User: The target is an AraC family transcriptional regulator from Paenibacillus: MNLDYRERIDKVIAYIEEHSSQPLKLDTLAEISHFSKFHFSRIFTAMVGVTPMAFVNRKRIQHSLVLLTETNKTILEVAGQSGFESVSVFNAHFKRYYGCTPGR

The starting design is a 75-residue minibinder: SLEGMSPEEREEYLRNAWIETLKEREKALSDIIENVSFAKEMAGGKMVEEYNAQLKLLRKFKAKASAKIEELKAQ

Computed backbone of the complex, before any changes:
Amino acid sequence: MNLDYRERIDKVIAYIEEHSSQPLKLDTLAEISHFSKFHFSRIFTAMVGVTPMAFVNRKRIQHSLVLLTETNKTILEVAGQSGFESVSVFNAHFKRYYGCTPGR
Amino acid sequence: SLEGMSPEEREEYLRNAWIETLKEREKALSDIIENVSFAKEMAGGKMVEEYNAQLKLLRKFKAKASAKIEELKAQ
Repeated sequence: MNLDYRERIDKVIAYIEEHSSQPLKLDTLAEISHFSKFHFSRIFTAMVGVTPMAFVNRKRIQHSLVLLTETNKTILEVAGQSGFESVSVFNAHFKRYYGCTPGR
Repeated sequence: SLEGMSPEEREEYLRNAWIETLKEREKALSDIIENVSFAKEMAGGKMVEEYNAQLKLLRKFKAKASAKIEELKAQ
């Protein structure tokens, strides 16, 4: 694996980890990597093992655990503050990643 | 409803509601841990390391939920 490619992808990973709860566009991630849009997703997936947006959503779900266990926020508030557009989308990703939803 | 309660009764009601919410979330985390543990048993090679990392994180949050429940009960 090219060391320069690793450094570029590591910068994207760090950016996602810091900003996952905010709106993130694939174009923005590609720009941070200095790869073209056509190559970025392929290179990221080859090096990381999941697509860029799947990685973003994984980080959002992990962040939701903080909110669910450390606050009295509703599922609606948790979904929005984790960066999801709706409870329905949040529940689908949570179930996909963990096998069940966060509440009964 | 909260409207017929003294301030002290309202505080107790909300604390108990939070405890029940956390109990539901703790149960969900237990179910998740079981699902990931099963997936780990069915997996081989490097997937085992990823599942172990997931389990470590999940167990940490379950412990935090349990600790918060006990903190609220002590109030």

How does it sit on the target?

Expert: The binder has two main helices, but the prediction cannot place them reliably on the target, so there are no trustworthy contacts to begin with. Every structure and effect on binding here is a computed estimate, presumably sensible, and none is a measurement. Each trial mutates the incumbent, the best binder so far, and is judged against it.

User: The first trial is I32Q. What happens?

Expert: Ile32 lies in the binder's first helix, with no established partner. The mutation is predicted to be deleterious. Glutamine makes a hydrophobic position polar, but the placement remains uncertain, so contacts cannot explain the result.

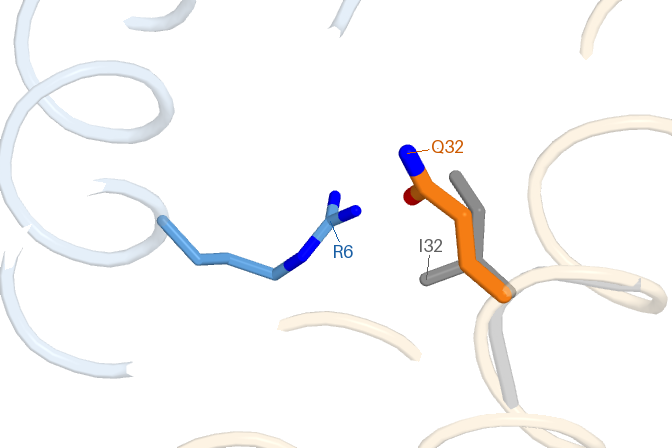
I32Q near target Arg6, with the old binder laid onto the new pose, the old side chain gray, the new one orange and the target residue blue. Only one of the repeated predictions is pictured each time, with dashes for its possible hydrogen bonds; the description keeps to bonds found in a majority of the models.

User: What about A28F?

Expert: Binder Ala28, a turn earlier, also has no known contacts. Phenylalanine is predicted to be neutral there. The added bulk does not settle the binder, and the starting design stays.

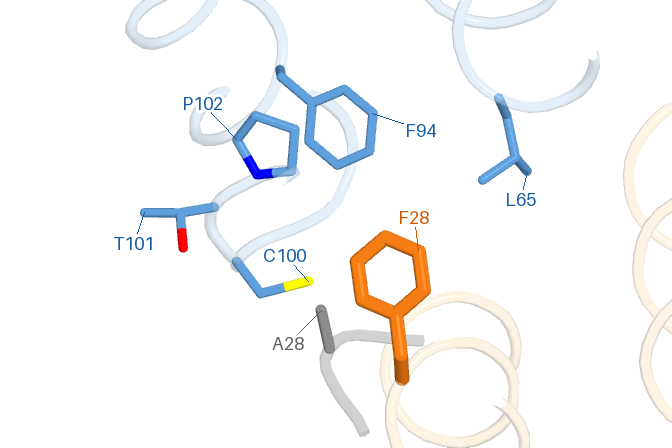
A28F with target Leu65, Phe94, Cys100, Thr101 and Pro102.

User: And R25T, L29M and F61Q together?

Expert: Arg25 and Leu29 belong to the binder's first helix and Phe61 to its second, none with an assignable partner. The combination is predicted to be deleterious. It removes a charge and an aromatic ring, but the pose is still unresolved and no single mutation can be blamed.

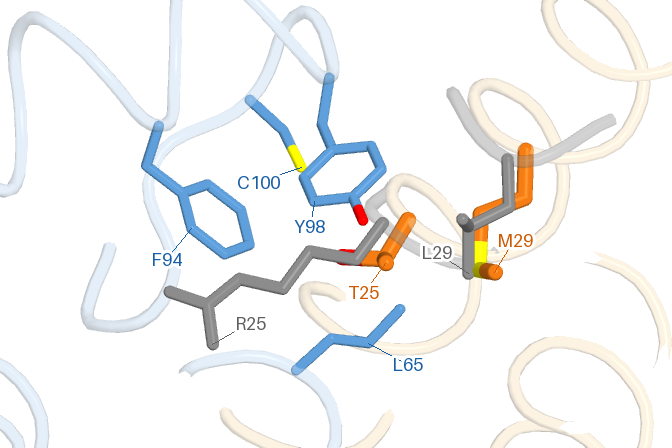
R25T and L29M with target Leu65, Phe94, Tyr98 and Cys100, the old binder laid onto the new pose.

User: What does F61L do alone?

Expert: What binder Phe61 touches is unknown at this stage. The predicted effect is deleterious, again without a dependable placement. Since leucine is also hydrophobic, the ring's size or shape may matter.

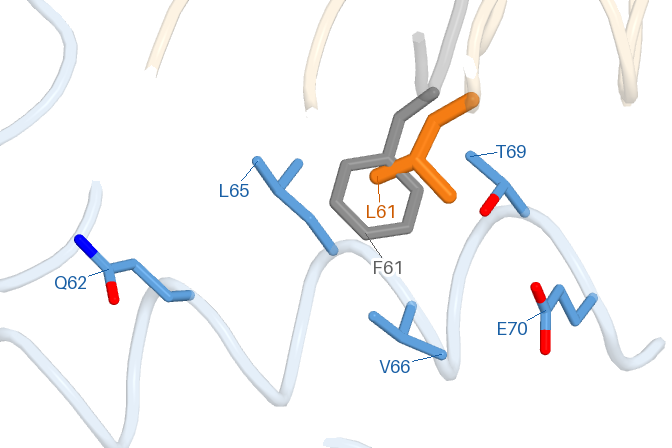
F61L with target Gln62, Leu65, Val66, Thr69 and Glu70.

User: How does R25N fare?

Expert: Binder Arg25 likewise has no defined partner, and replacing it is predicted to be deleterious. Asparagine is shorter and uncharged, but with the binder still unplaced, the cause stays open.

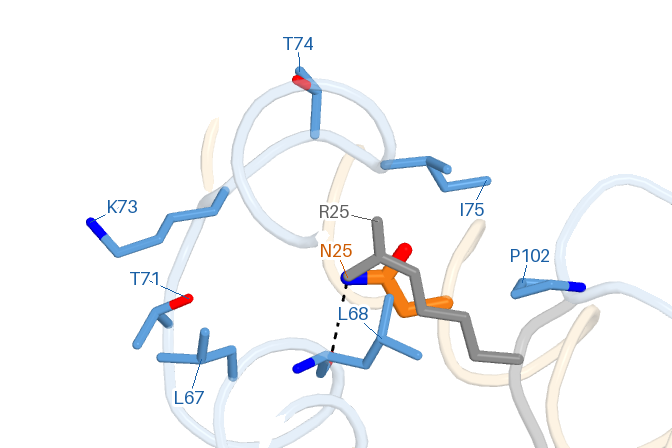
R25N with target Leu67, Leu68, Thr71, Lys73 and their neighbors.

User: What about N35H?

Expert: Asn35, further along the binder's first helix, has no reliable contacts. This mutation is predicted to be strongly beneficial, and the variant becomes the incumbent. The binder now takes a well-defined position, with its His35 against target Gly99 and Cys100. The flat imidazole ring plausibly covers this loop better than a small amide, since glycine leaves the backbone accessible.

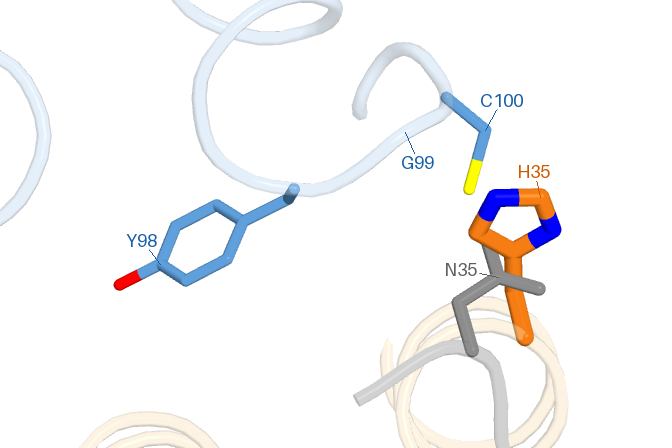
N35H with target Tyr98, Gly99 and Cys100.

User: With that carried forward, what does K64A do?

Expert: Lys64, in the binder's second helix, forms a salt bridge with target Glu70. Alanine is predicted to be strongly deleterious. It makes no lasting contact, and elsewhere binder His35 loses target Gly99 while binder Gln54 loses its packing against target Tyr98. The charge pair may therefore help hold the wider interface in register.

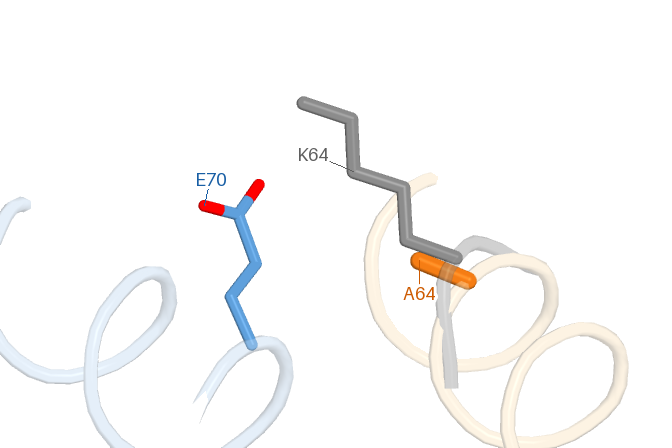
K64A with target Glu70.

User: And R25L?

Expert: In the incumbent, binder Arg25 hydrogen-bonds to the backbone of target Leu68, Thr71 and Lys73, and rests against Leu68. The prediction is strongly deleterious, and the binder loses its defined position. Arginine can donate hydrogen bonds to exposed carbonyls where a target helix gives way to a loop. Leucine cannot, so it probably removes an anchor.

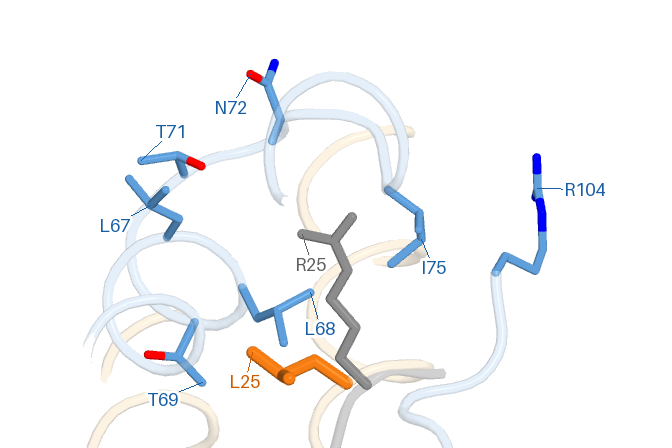
R25L laid onto the earlier design's pose, with target Leu67, Leu68, Thr69, Thr71 and nearby residues.

User: What comes of M47K, A53E and L57T together?

Expert: All lie in the binder's second helix. Met47 and Ala53 have no consistent contact, while Leu57 leans on target Gln62 and Leu65. The set is predicted to be beneficial, and all three join the incumbent. Binder Lys47 and Glu53 find no steady partner, and Thr57 only grazes target Leu65 and Tyr98. A more polar surface might suit this helix, but the contacts do not explain the gain or single out a mutation.

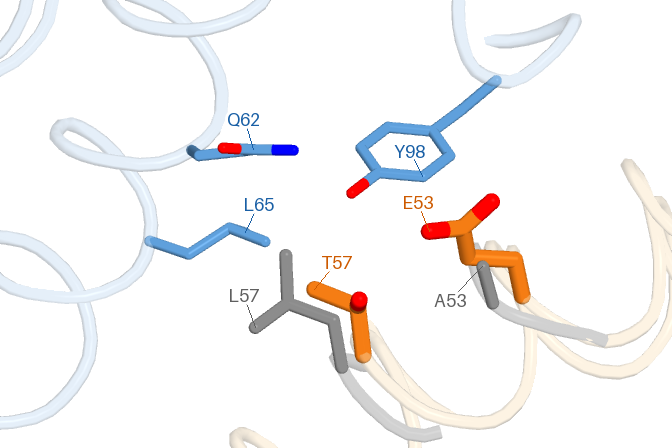
L57T and A53E with target Gln62, Leu65 and Tyr98.

User: What about K60F?

Expert: Lys60, on the same binder helix, does not consistently touch the target. Phenylalanine is predicted to be beneficial and is kept. It has no stable target contact either, so any explanation, such as better packing within the binder, is conjecture.

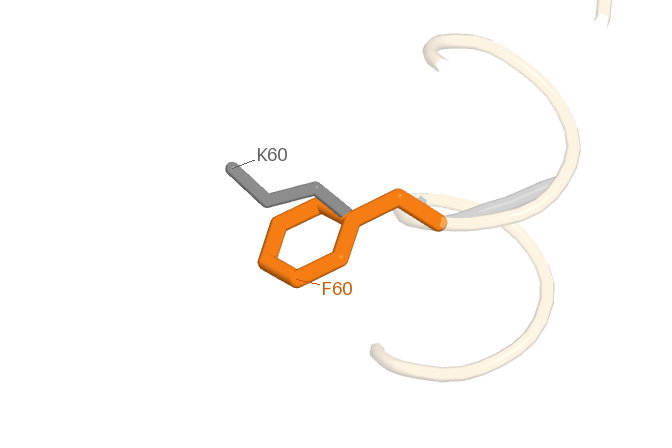
K60F, with no target residue close enough to be drawn.

User: How do A28V, Q54R and F61L fare together?

Expert: Binder Ala28 brushes target Pro102. Gln54, in the binder's second helix, lies against target Tyr97 and Tyr98 and hydrogen-bonds to the Tyr97 backbone. Binder Phe61 covers target Leu65, Val66 and Thr69. This trial is predicted to be strongly deleterious, leaving no credible pose. Disturbing several contact sites at once may be too much, though their shares cannot be separated.

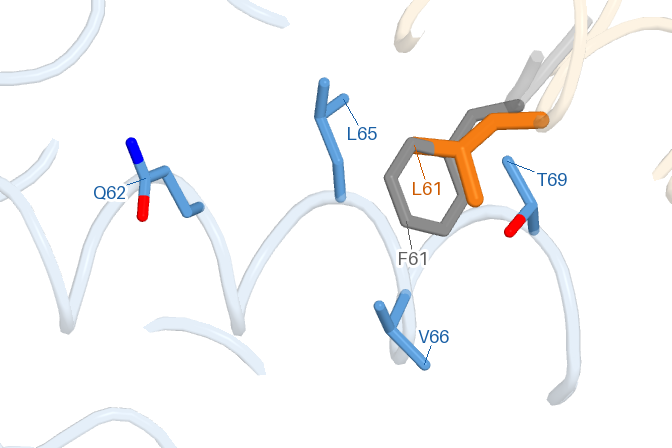
F61L with target Gln62, Leu65, Val66 and Thr69.

User: And Q54M, F61N and A65M?

Expert: Binder Gln54 and Phe61 have the contacts just described, and Ala65, a turn beyond Phe61, touches target Thr69. Together the mutations are predicted to be deleterious. Binder Met54 still meets both tyrosines, without the hydrogen bond. Binder Asn61 keeps target Leu65 and hydrogen-bonds to Thr69, but loses Val66. Binder Met65 reaches target Leu68 and Thr69, while binder Leu22 loses that threonine. A polar side chain over a hydrophobic patch is a plausible cost, but this trial does not isolate it.

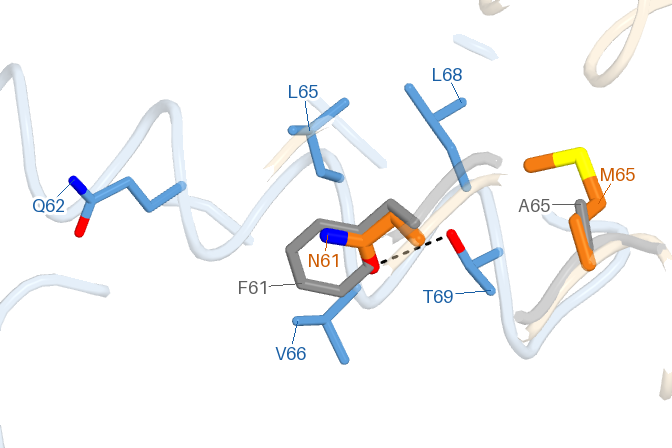
F61N and A65M with target Gln62, Leu65, Val66, Leu68 and Thr69.

User: What does W18F do?

Expert: Trp18, in the binder's first helix, sits against target loop residues Thr71 and Asn72. The swap is predicted to be neutral, so the incumbent keeps tryptophan. Phenylalanine touches the same residues, suggesting that a smaller aromatic ring suffices.

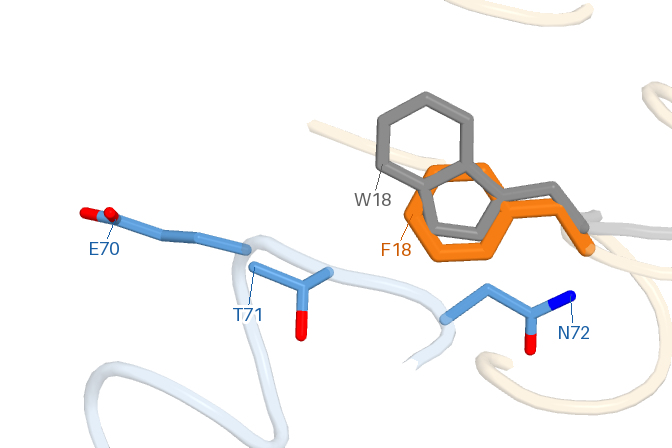
W18F with target Glu70, Thr71 and Asn72.

User: What about R25L on the present incumbent?

Expert: Binder Arg25 still touches target Leu68 and bonds to the backbone of Leu68, Thr71 and Lys73. Once more, leucine is predicted to be strongly deleterious. The placement becomes uncertain, so the intervening mutations apparently do not replace this anchor. The earlier asparagine result suggests that polarity alone is insufficient, and that reach or charge also matters.

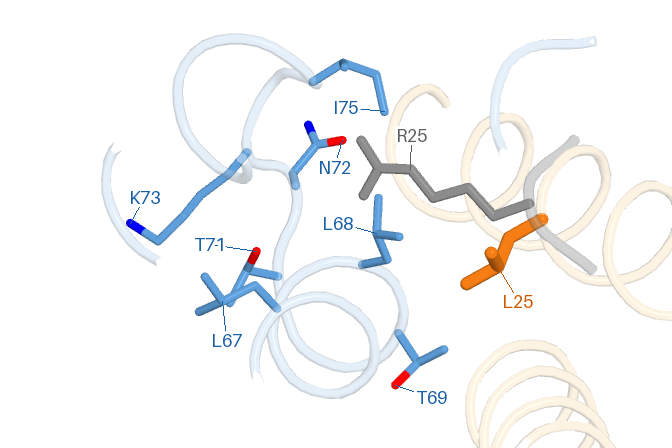
R25L laid onto the earlier design's pose, with target Leu68, Thr71, Lys73 and their neighbors.

User: And F61A?

Expert: Binder Phe61 spans Leu65, Val66 and Thr69 on a target helix. Cutting it back to a methyl group is predicted to be strongly deleterious. Alanine reaches only target Leu65, and binder Arg25 loses its hydrogen bond to target Thr71. The ring probably both covers this largely hydrophobic patch and helps position the arginine.

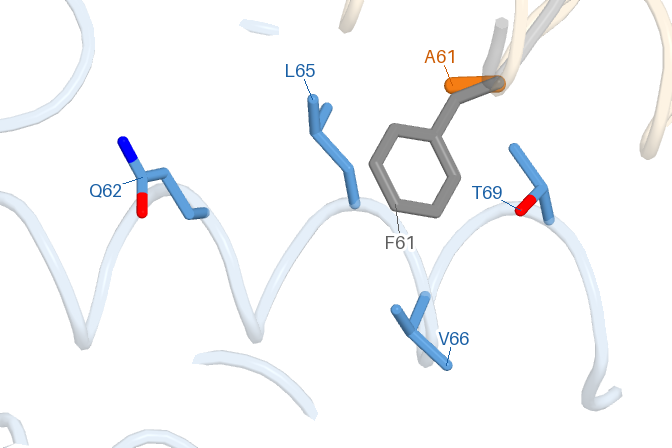
F61A with target Gln62, Leu65, Val66 and Thr69.

User: What happens with Q54I?

Expert: Binder Gln54 contacts target Tyr97 and Tyr98, with a hydrogen bond to the former's backbone. A strongly deleterious effect is predicted. Isoleucine retains Tyr98 but loses Tyr97 altogether, perhaps because its shorter side chain, branched near the backbone, cannot extend across both.

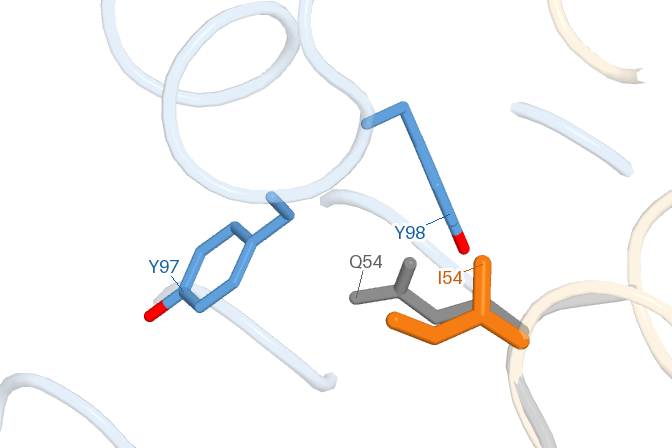
Q54I with target Tyr97 and Tyr98.

User: How about F61I?

Expert: This replaces the binder ring lying over target Leu65, Val66 and Thr69, and is predicted to be strongly deleterious. Isoleucine holds Leu65 and Val66 but misses Thr69, and a new contact between binder Thr57 and target Gln62 does not compensate. As with leucine, hydrophobicity seems insufficient without the ring's breadth.

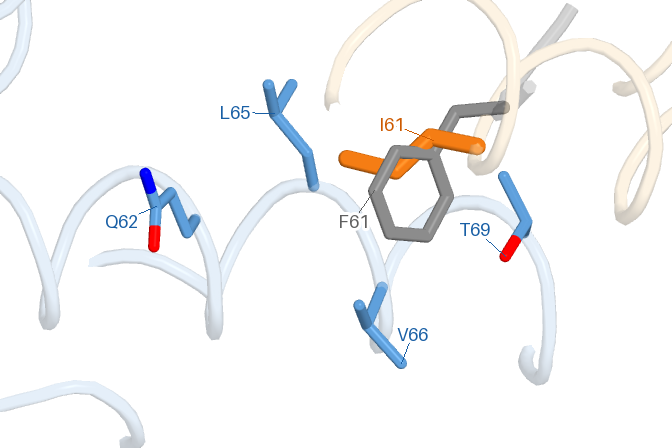
F61I with target Gln62, Leu65, Val66 and Thr69.

User: And Q54M alone?

Expert: Binder Gln54 again starts against target Tyr97 and Tyr98, with its backbone hydrogen bond. Methionine is predicted to be neutral, and the incumbent stands. It keeps both tyrosine contacts without that bond, which suggests that isoleucine's problem is its shape and lost packing.

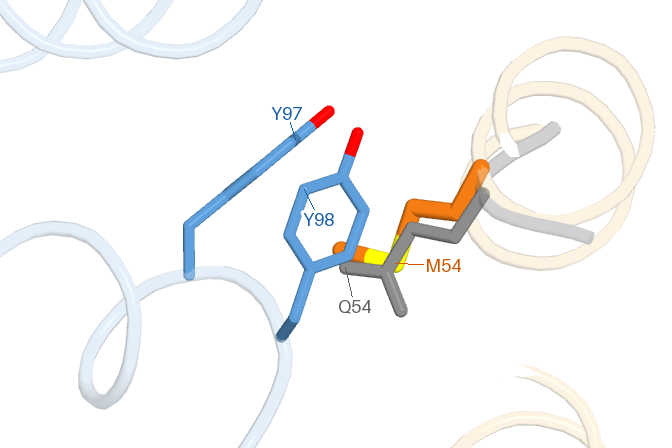
Q54M with target Tyr97 and Tyr98.

User: Which design is best overall?

Expert: The incumbent carrying N35H, M47K, A53E, L57T and K60F. Together these are predicted to be strongly beneficial relative to the start, and the interface is modelled with confidence.

Its sequence is: SLEGMSPEEREEYLRNAWIETLKEREKALSDIIEHVSFAKEMAGGKKVEEYNEQLKTLRFFKAKASAKIEELKAQ

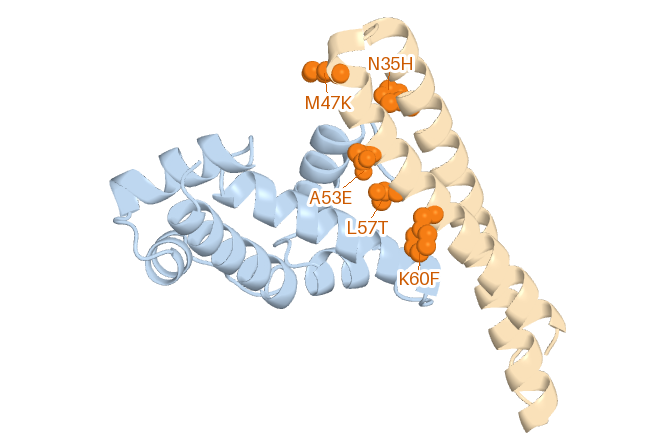
The whole final complex, with the target pale blue, the binder pale orange and side chains that differ from the start as orange spheres.

User: What does this target want from a binder?

Expert: On the binder's first helix, the predictions favor Arg25 bonding to the backbone of target Leu68, Thr71 and Lys73, and His35 against target Gly99 and Cys100. Either tryptophan or phenylalanine serves at binder position 18. On the second helix, they favor Phe61 across target Leu65, Val66 and Thr69, and the positive charge of binder Lys64 opposite target Glu70. Binder position 54 suits a long, flexible side chain, glutamine or methionine, that meets both target Tyr97 and Tyr98.

Other modelled contacts are less well probed. Binder Ile32 nestles against target Phe94, Tyr98 and Cys100, which may explain the cost of glutamine there. Binder Leu58 meets target Tyr98, binder Leu22 and Ala65 touch target Thr69, and binder Glu50 pairs with target Arg58. The predictions also favor binder Phe60 and, as a group, Lys47, Glu53 and Thr57, for reasons the contacts leave unclear.

They disfavor replacing the binder's Arg25 with a shorter, uncharged residue, removing its Lys64 salt bridge, putting isoleucine at position 54, or trading Phe61 for a smaller side chain, even a hydrophobic one.